A binding site built mostly from β-strands poses a problem of mixed chemistry. Nonpolar side chains lie beside hydroxyls, amides and charges, and a partner has to cover the greasy parts without stripping water from polar groups that it cannot pair. The target here was the chromophore lyase CpcS/CpeS from Erythrotrichiaceae, and the binder was a 68-residue minibinder.

Target sequence: MIPKNQESCIDIDNFFTMNLGNWLTQKTSYNPSSKKHTTSTTKTFIKKIEDHTSILNLLNNNKYENLSTTNKIQAYNITSEKGRREASSVLTYIEQHDSKSDGIIYKIGTNKNNQNTIGEFQLIGNVLKILIKHKRFAIEEKIWFINKNLKLTKSIIKREDHCVLISFVSEIKIE

Starting binder sequence: EKEILLKIDGVVVFKKRTPDRITYVILLIEDGEIIHIIIVTFSSDDPPDDFRPISKPPDPDDLEELLR

All structures and changes in binding described here came from computation, and none from experiment. Each candidate was made from the template, the best design up to that point, and compared with it. The starting design was the first template, and it had no reliably modelled position on the target.

## Candidate 1

Y24→W/I38→V was predicted to weaken binding. The substitutions enlarged an aromatic ring on the binder's third strand and shortened a branched side chain on its fourth. Neither the template nor the candidate docked convincingly, so no contact could explain the loss, and it could not be assigned to either substitution.

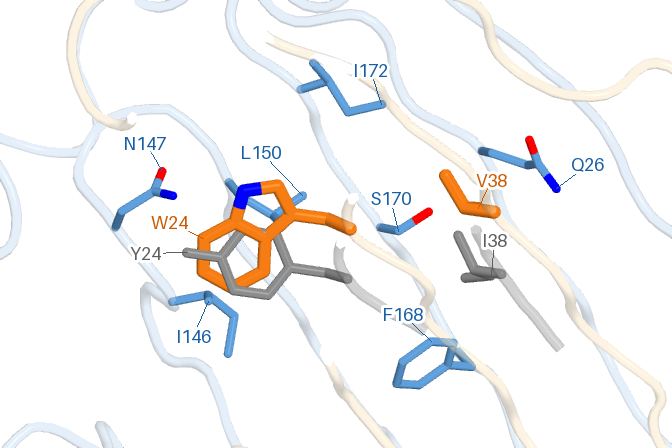
Y24→W/I38→V near target Q26, I146, N147, L150, F168, S170 and I172, with old side chains in gray, new ones in orange and target residues in blue. Here and below, any dashes link polar atoms that lie close in one sampled model; only those that persist from model to model count as bonds in the text.

## Candidate 2

Y24→L/H36→M/I38→Q was expected to make little difference to binding. Two rings, on the third and fourth strands, gave way to more flexible nonpolar side chains, while position 38 became polar. The binder's placement stayed uncertain, and the template was kept.

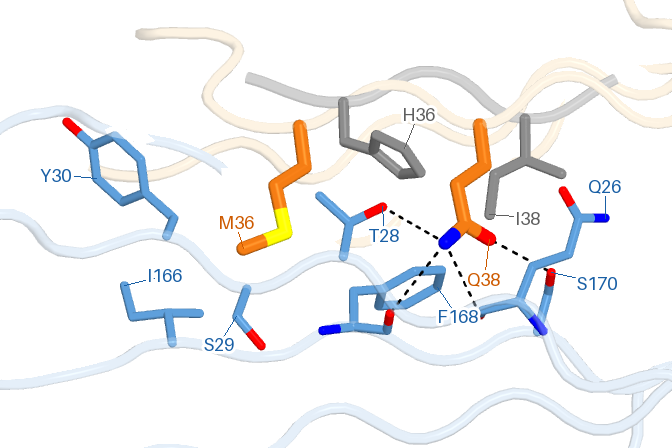
H36→M/I38→Q with nearby target residues, including Q26, T28, Y30, F168 and S170.

## Candidate 3

The candidate carrying R17→D/Y24→L/I35→M was expected to be a weaker binder. It reversed a charge on the second strand, removed the ring at 24 and put an unbranched side chain on the fourth strand. Y24→L had also been part of the neutral candidate 2, which cast some suspicion on the other two substitutions, but there was no trustworthy interface to check this against.

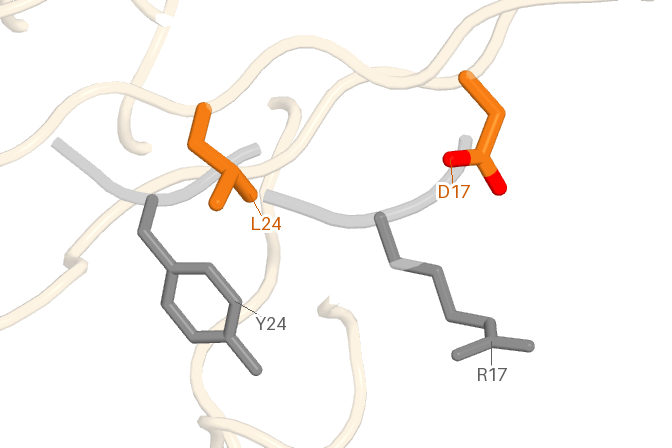
R17→D/Y24→L, with the old binder laid onto the new pose and no target residue close enough to draw.

## Candidate 4

On its own, Y24→K was predicted to impair binding. Lysine replaced a broad aromatic surface on the third strand with a flexible, charged chain. The result suggested that tyrosine suited this position better, although the models did not place the binder well enough to show why.

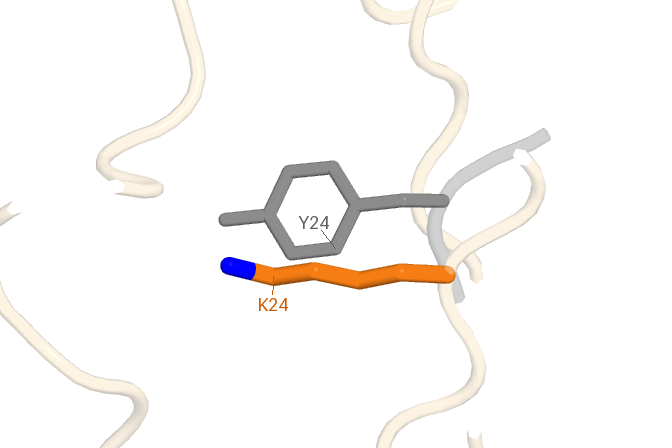
Y24→K, with the old binder laid onto the new pose and no target residue within drawing range.

## Candidate 5

I34→V was expected neither to help nor to hurt. It removed a single carbon from a fourth-strand side chain while preserving the β-branching that strands favor. The binder still had no settled position on the target.

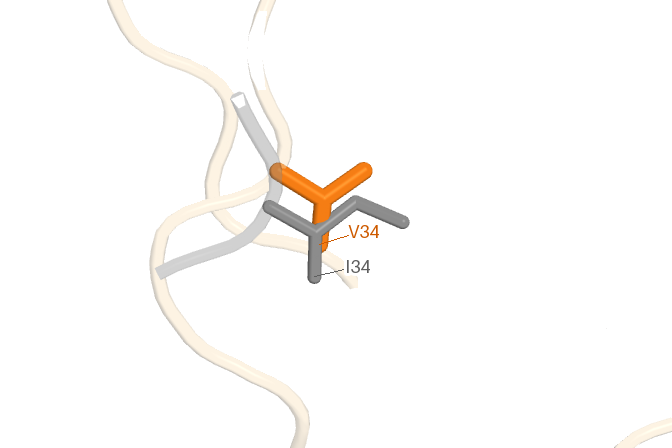
I34→V, with no target residue near enough to be shown.

## Candidate 6

I8→N/I26→L was predicted to weaken binding. The first strand traded a hydrophobic residue for an amide, and the third traded isoleucine for its isomer. Both substitutions removed β-branching and might have made the sheet less stable, but docking remained too uncertain to offer any explanation from contacts.

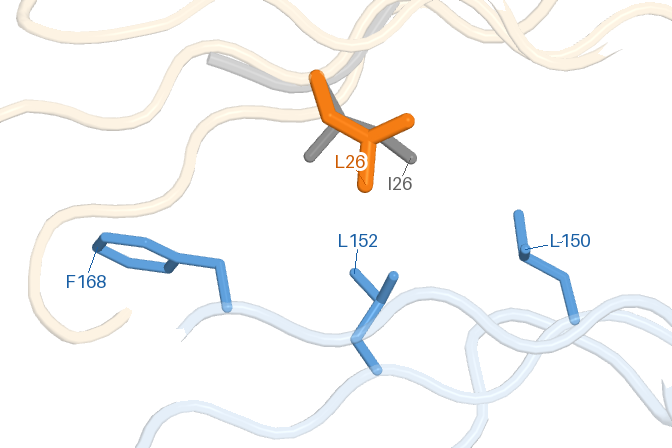
I26→L beside target L150, L152 and F168.

## Candidate 7

With I22→V/F51→V, predicted binding stayed about the same. Both side chains became smaller, one on the third strand and one on the fifth. Since neither design had a dependable pose, this said little about what those positions would need in a formed interface.

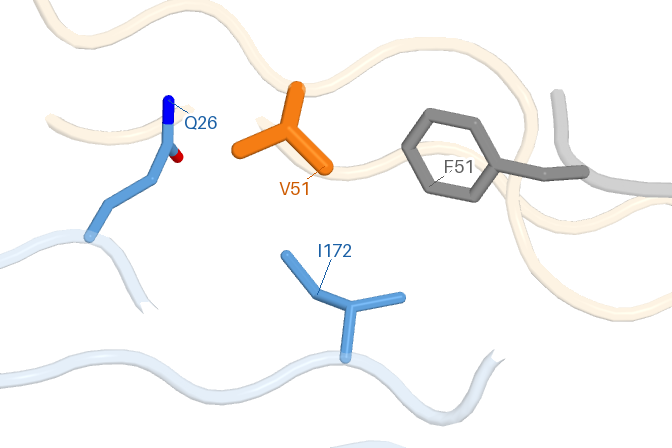
F51→V near target Q26 and I172, with the old binder laid onto the new pose.

## Candidate 8

I26→V/F51→Y/P53→H was predicted to strengthen binding greatly. The binder now took up a defined position. V26, on its third strand, rested against target L152. On its fifth strand, Y51 lay against target I172 and I174, while H53 contacted target Q26, S170 and I172 and formed a hydrogen bond to S170.

Histidine can pair with a hydroxyl as proline cannot, and it also restores a backbone NH to the strand. Tyrosine kept a ring suited to the isoleucines, and valine offered a compact nonpolar contact. All three were plausible contributors, but none was tested alone. This candidate became the template.

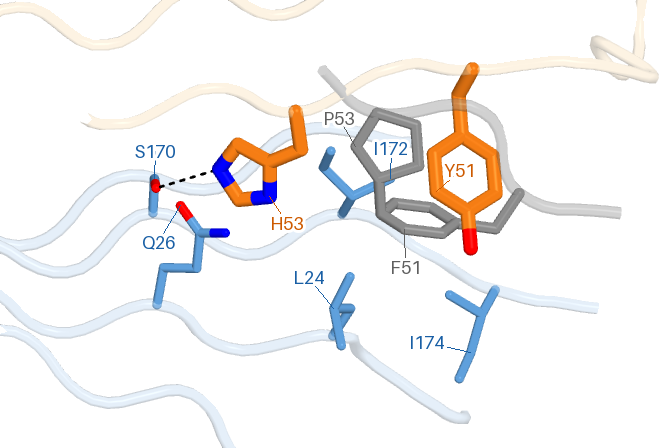
F51→Y/P53→H among target L24, Q26, S170, I172 and I174, with the old binder laid onto the new pose.

## Candidate 9

H36→V was expected to give a much stronger binder. On the fourth strand, histidine had contacted target T28, and valine kept that contact while adding target F168. A small, strand-favoring hydrocarbon probably fitted between the threonine and the aromatic ring better than a polar imidazole did.

The interface also adjusted elsewhere. Binder L28 reached target K154, E30 met target I166, and F42 moved from target I172 to N147. Binder I8 left target V127, and Y24 lost a hydrogen bond to target N147. The gain therefore belonged to this one substitution but may not have been purely local. V36 was carried forward in the new template.

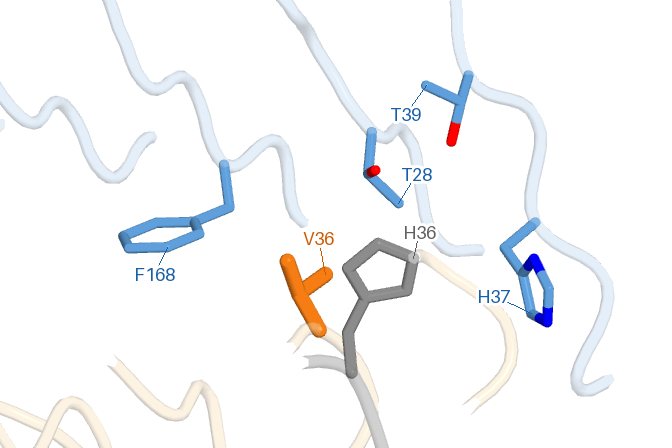
H36→V with target T28, H37, T39 and F168.

## Candidate 10

D9→E/P48→K/S55→M was predicted to impair binding severely. Binder D9, in a loop, had made a salt bridge with target K142 and a backbone hydrogen bond to target K154, whereas the longer glutamate only grazed K154. In another loop, K48 gave up proline's contact with target I172 for a salt bridge with target E175. On the fifth strand, S55 had touched target T28 and hydrogen-bonded to T39 and, through backbone, to H37. Methionine lay against T28 and H37 without those bonds.

The binder moved as a whole, separating its V11, V13 and L28 from target F168, I146 and K154, respectively. The new ion pair evidently did not make up for these losses, though no one substitution could be blamed.

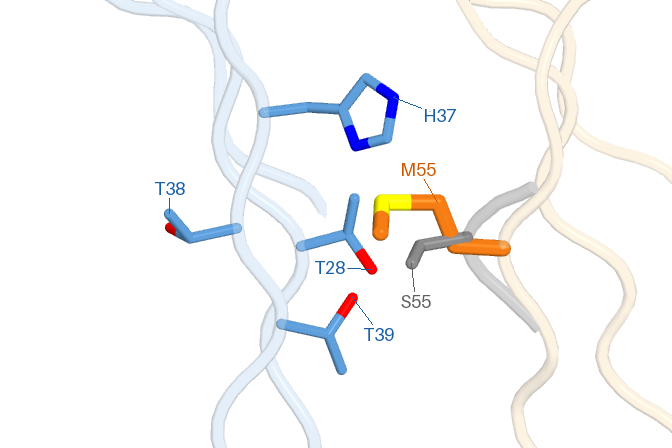
S55→M next to target T28, H37, T38 and T39.

## Candidate 11

I38→V/D46→G was predicted to improve binding. Isoleucine on the fourth strand had contacted target F168 and S170, and valine retained only S170. In the following loop, D46 had scarcely reached target N149, but G46 formed a backbone hydrogen bond to it. Glycine allows backbone angles that are difficult for other residues, which may have let the loop approach.

The two effects were not separated. I38→V had also appeared in the weaker candidate 1, but with a different partner and in a poorly placed binder. Both substitutions passed into the template.

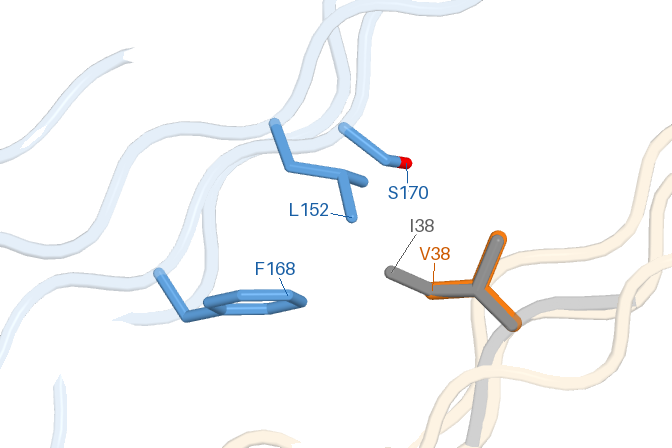
I38→V near target L152, F168 and S170.

## Candidate 12

P48→R was expected to hurt binding. Arginine still contacted target I172, and binder Y51 gained packing against target S170. However, the backbone hydrogen bonds from binder D45 and G46 to target N149 disappeared, as did the salt bridge between binder E30 and target K154. Proline's rigid ring probably held the loop in a shape that reached N149. That reading also fitted the loss in candidate 10, where lysine had replaced it.

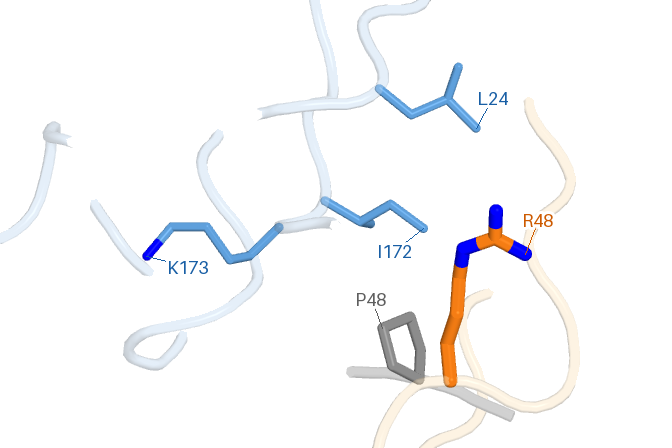
P48→R with target L24, I172 and K173.

## Candidate 13

L28→N/I34→V left predicted binding essentially unchanged. Leucine on the third strand had lain against target K154 and F168, and asparagine kept only F168. Position 34 made no lasting contact with either side chain. Binder D9 lost its salt bridge with target K154 but came to rest against K142, while binder E30 touched target Y30 and binder D31 hydrogen-bonded to it. These gains and losses appeared to cancel, and the template stayed as it was.

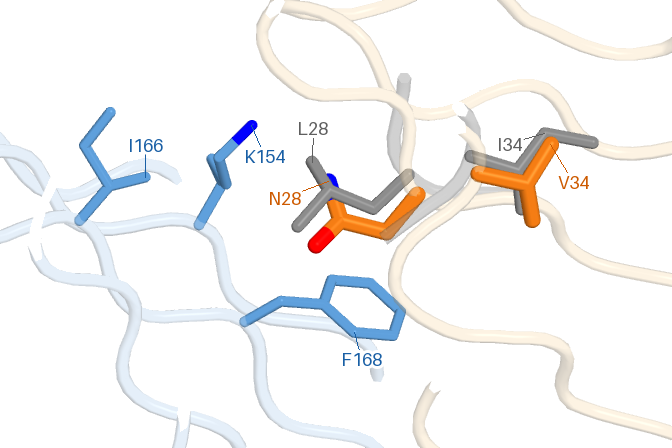
L28→N/I34→V, with target K154, I166 and F168 drawn.

## Candidate 14

L28→N alone was predicted to have no appreciable effect on binding. Asparagine again held on to target F168 and let go of K154, and binder D9, E30 and D31 rearranged just as before. This tied the rearrangement to position 28 and suggested that I34→V had been a bystander. The substitution was not kept.

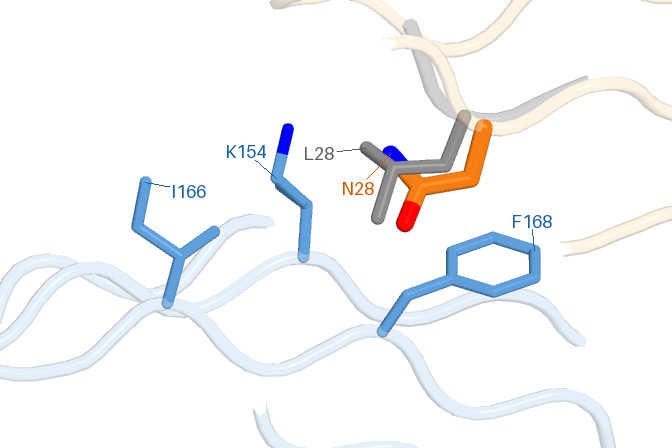
L28→N beside target K154, I166 and F168.

## Candidate 15

Y51→R was expected to produce a far weaker binder. In the current template, this fifth-strand tyrosine lay against target L24, Q26 and I172 and hydrogen-bonded to both the side chain and the backbone of target S170. Arginine contacted only I172 and I174.

The binder shifted, and its V40, F42 and D45 lost their contacts with target L150, N147 and N149, respectively. New interactions, including hydrogen bonds from binder Y24 to target N147 and from binder I35 to target H37 through backbone, did not compensate. Tyrosine seemed to anchor the docked binder by combining a rigid ring with a well-placed hydroxyl.

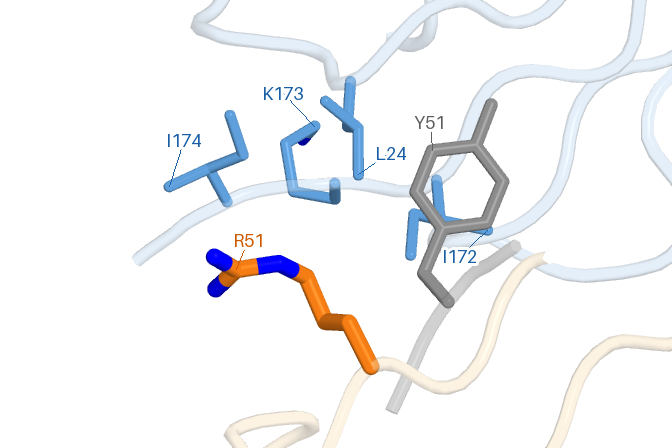
Y51→R near target L24, I172, K173 and I174, with the old binder laid onto the new pose.

## Candidate 16

E3→K/S55→A was expected to leave binding much as it was. Position 3, on the first strand, had no persistent target contact with either charge. In this template S55 only brushed target T28, H37 and T39, and alanine settled against T28 and H37. The serine hydroxyl thus appeared dispensable by this stage. Neither substitution was retained.

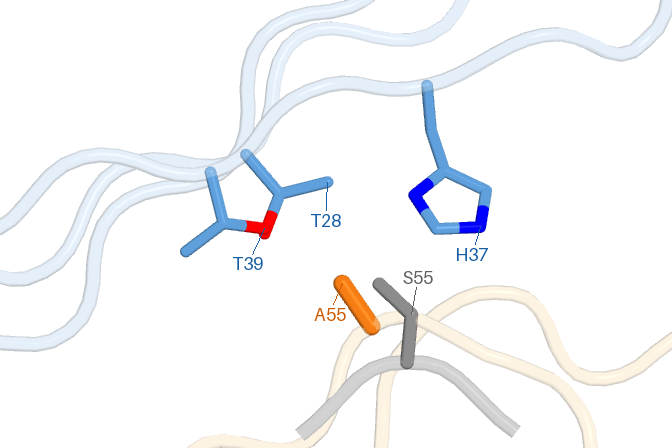
S55→A with target T28, H37 and T39.

## The final design

Candidate 11 was the best design overall, carrying I26→V/H36→V/I38→V/D46→G/F51→Y/P53→H. It was predicted to bind far more strongly than the starting design, and its interface was modelled with confidence.

Final binder sequence: EKEILLKIDGVVVFKKRTPDRITYVVLLIEDGEIIVIVIVTFSSDGPPDDYRHISKPPDPDDLEELLR

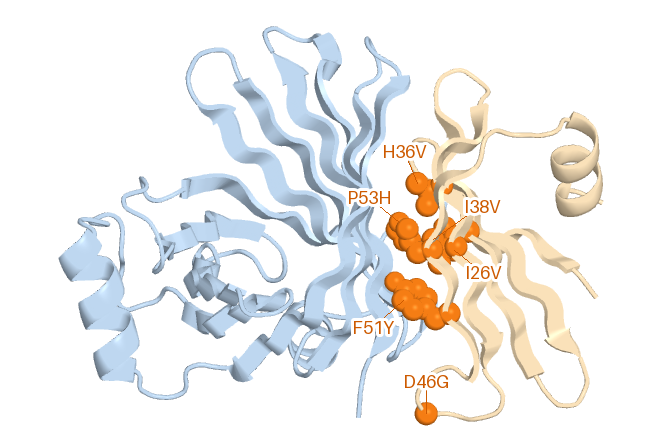
The whole final complex, with the target in pale blue, the binder in pale orange and side chains that differ from the start as orange spheres.

## What the target wanted

The predictions favored a sheet of hydrophobic side chains over the target's W144, I146, L150, L152 and F168. Binder L6, I8 and V11 covered W144, V13 and Y24 met I146, and V40 and F42 met L150. Compact valines at binder 26, 36 and 38 faced the region around target L152, F168 and S170, with the clearest evidence for valine over histidine at 36.

Around target Q26, T28 and S170, the models favored rings that could also form hydrogen bonds: tyrosine at binder 51 and histidine at 53. Binder G46 and P48 suited the loop that approached target N149, and the acidic D9 and E30 paired with target lysines, D9 with K142 and K154 and E30 with K154. Binder positions 3, 28, 34 and 55 tolerated at least one alternative.

The predictions argued against arginine at binder 51, long basic residues in place of P48, and, on less certain evidence, lysine at 24. They also cautioned against combining longer side chains at 9, 48 and 55, which gained a salt bridge but displaced the binder from established hydrophobic contacts.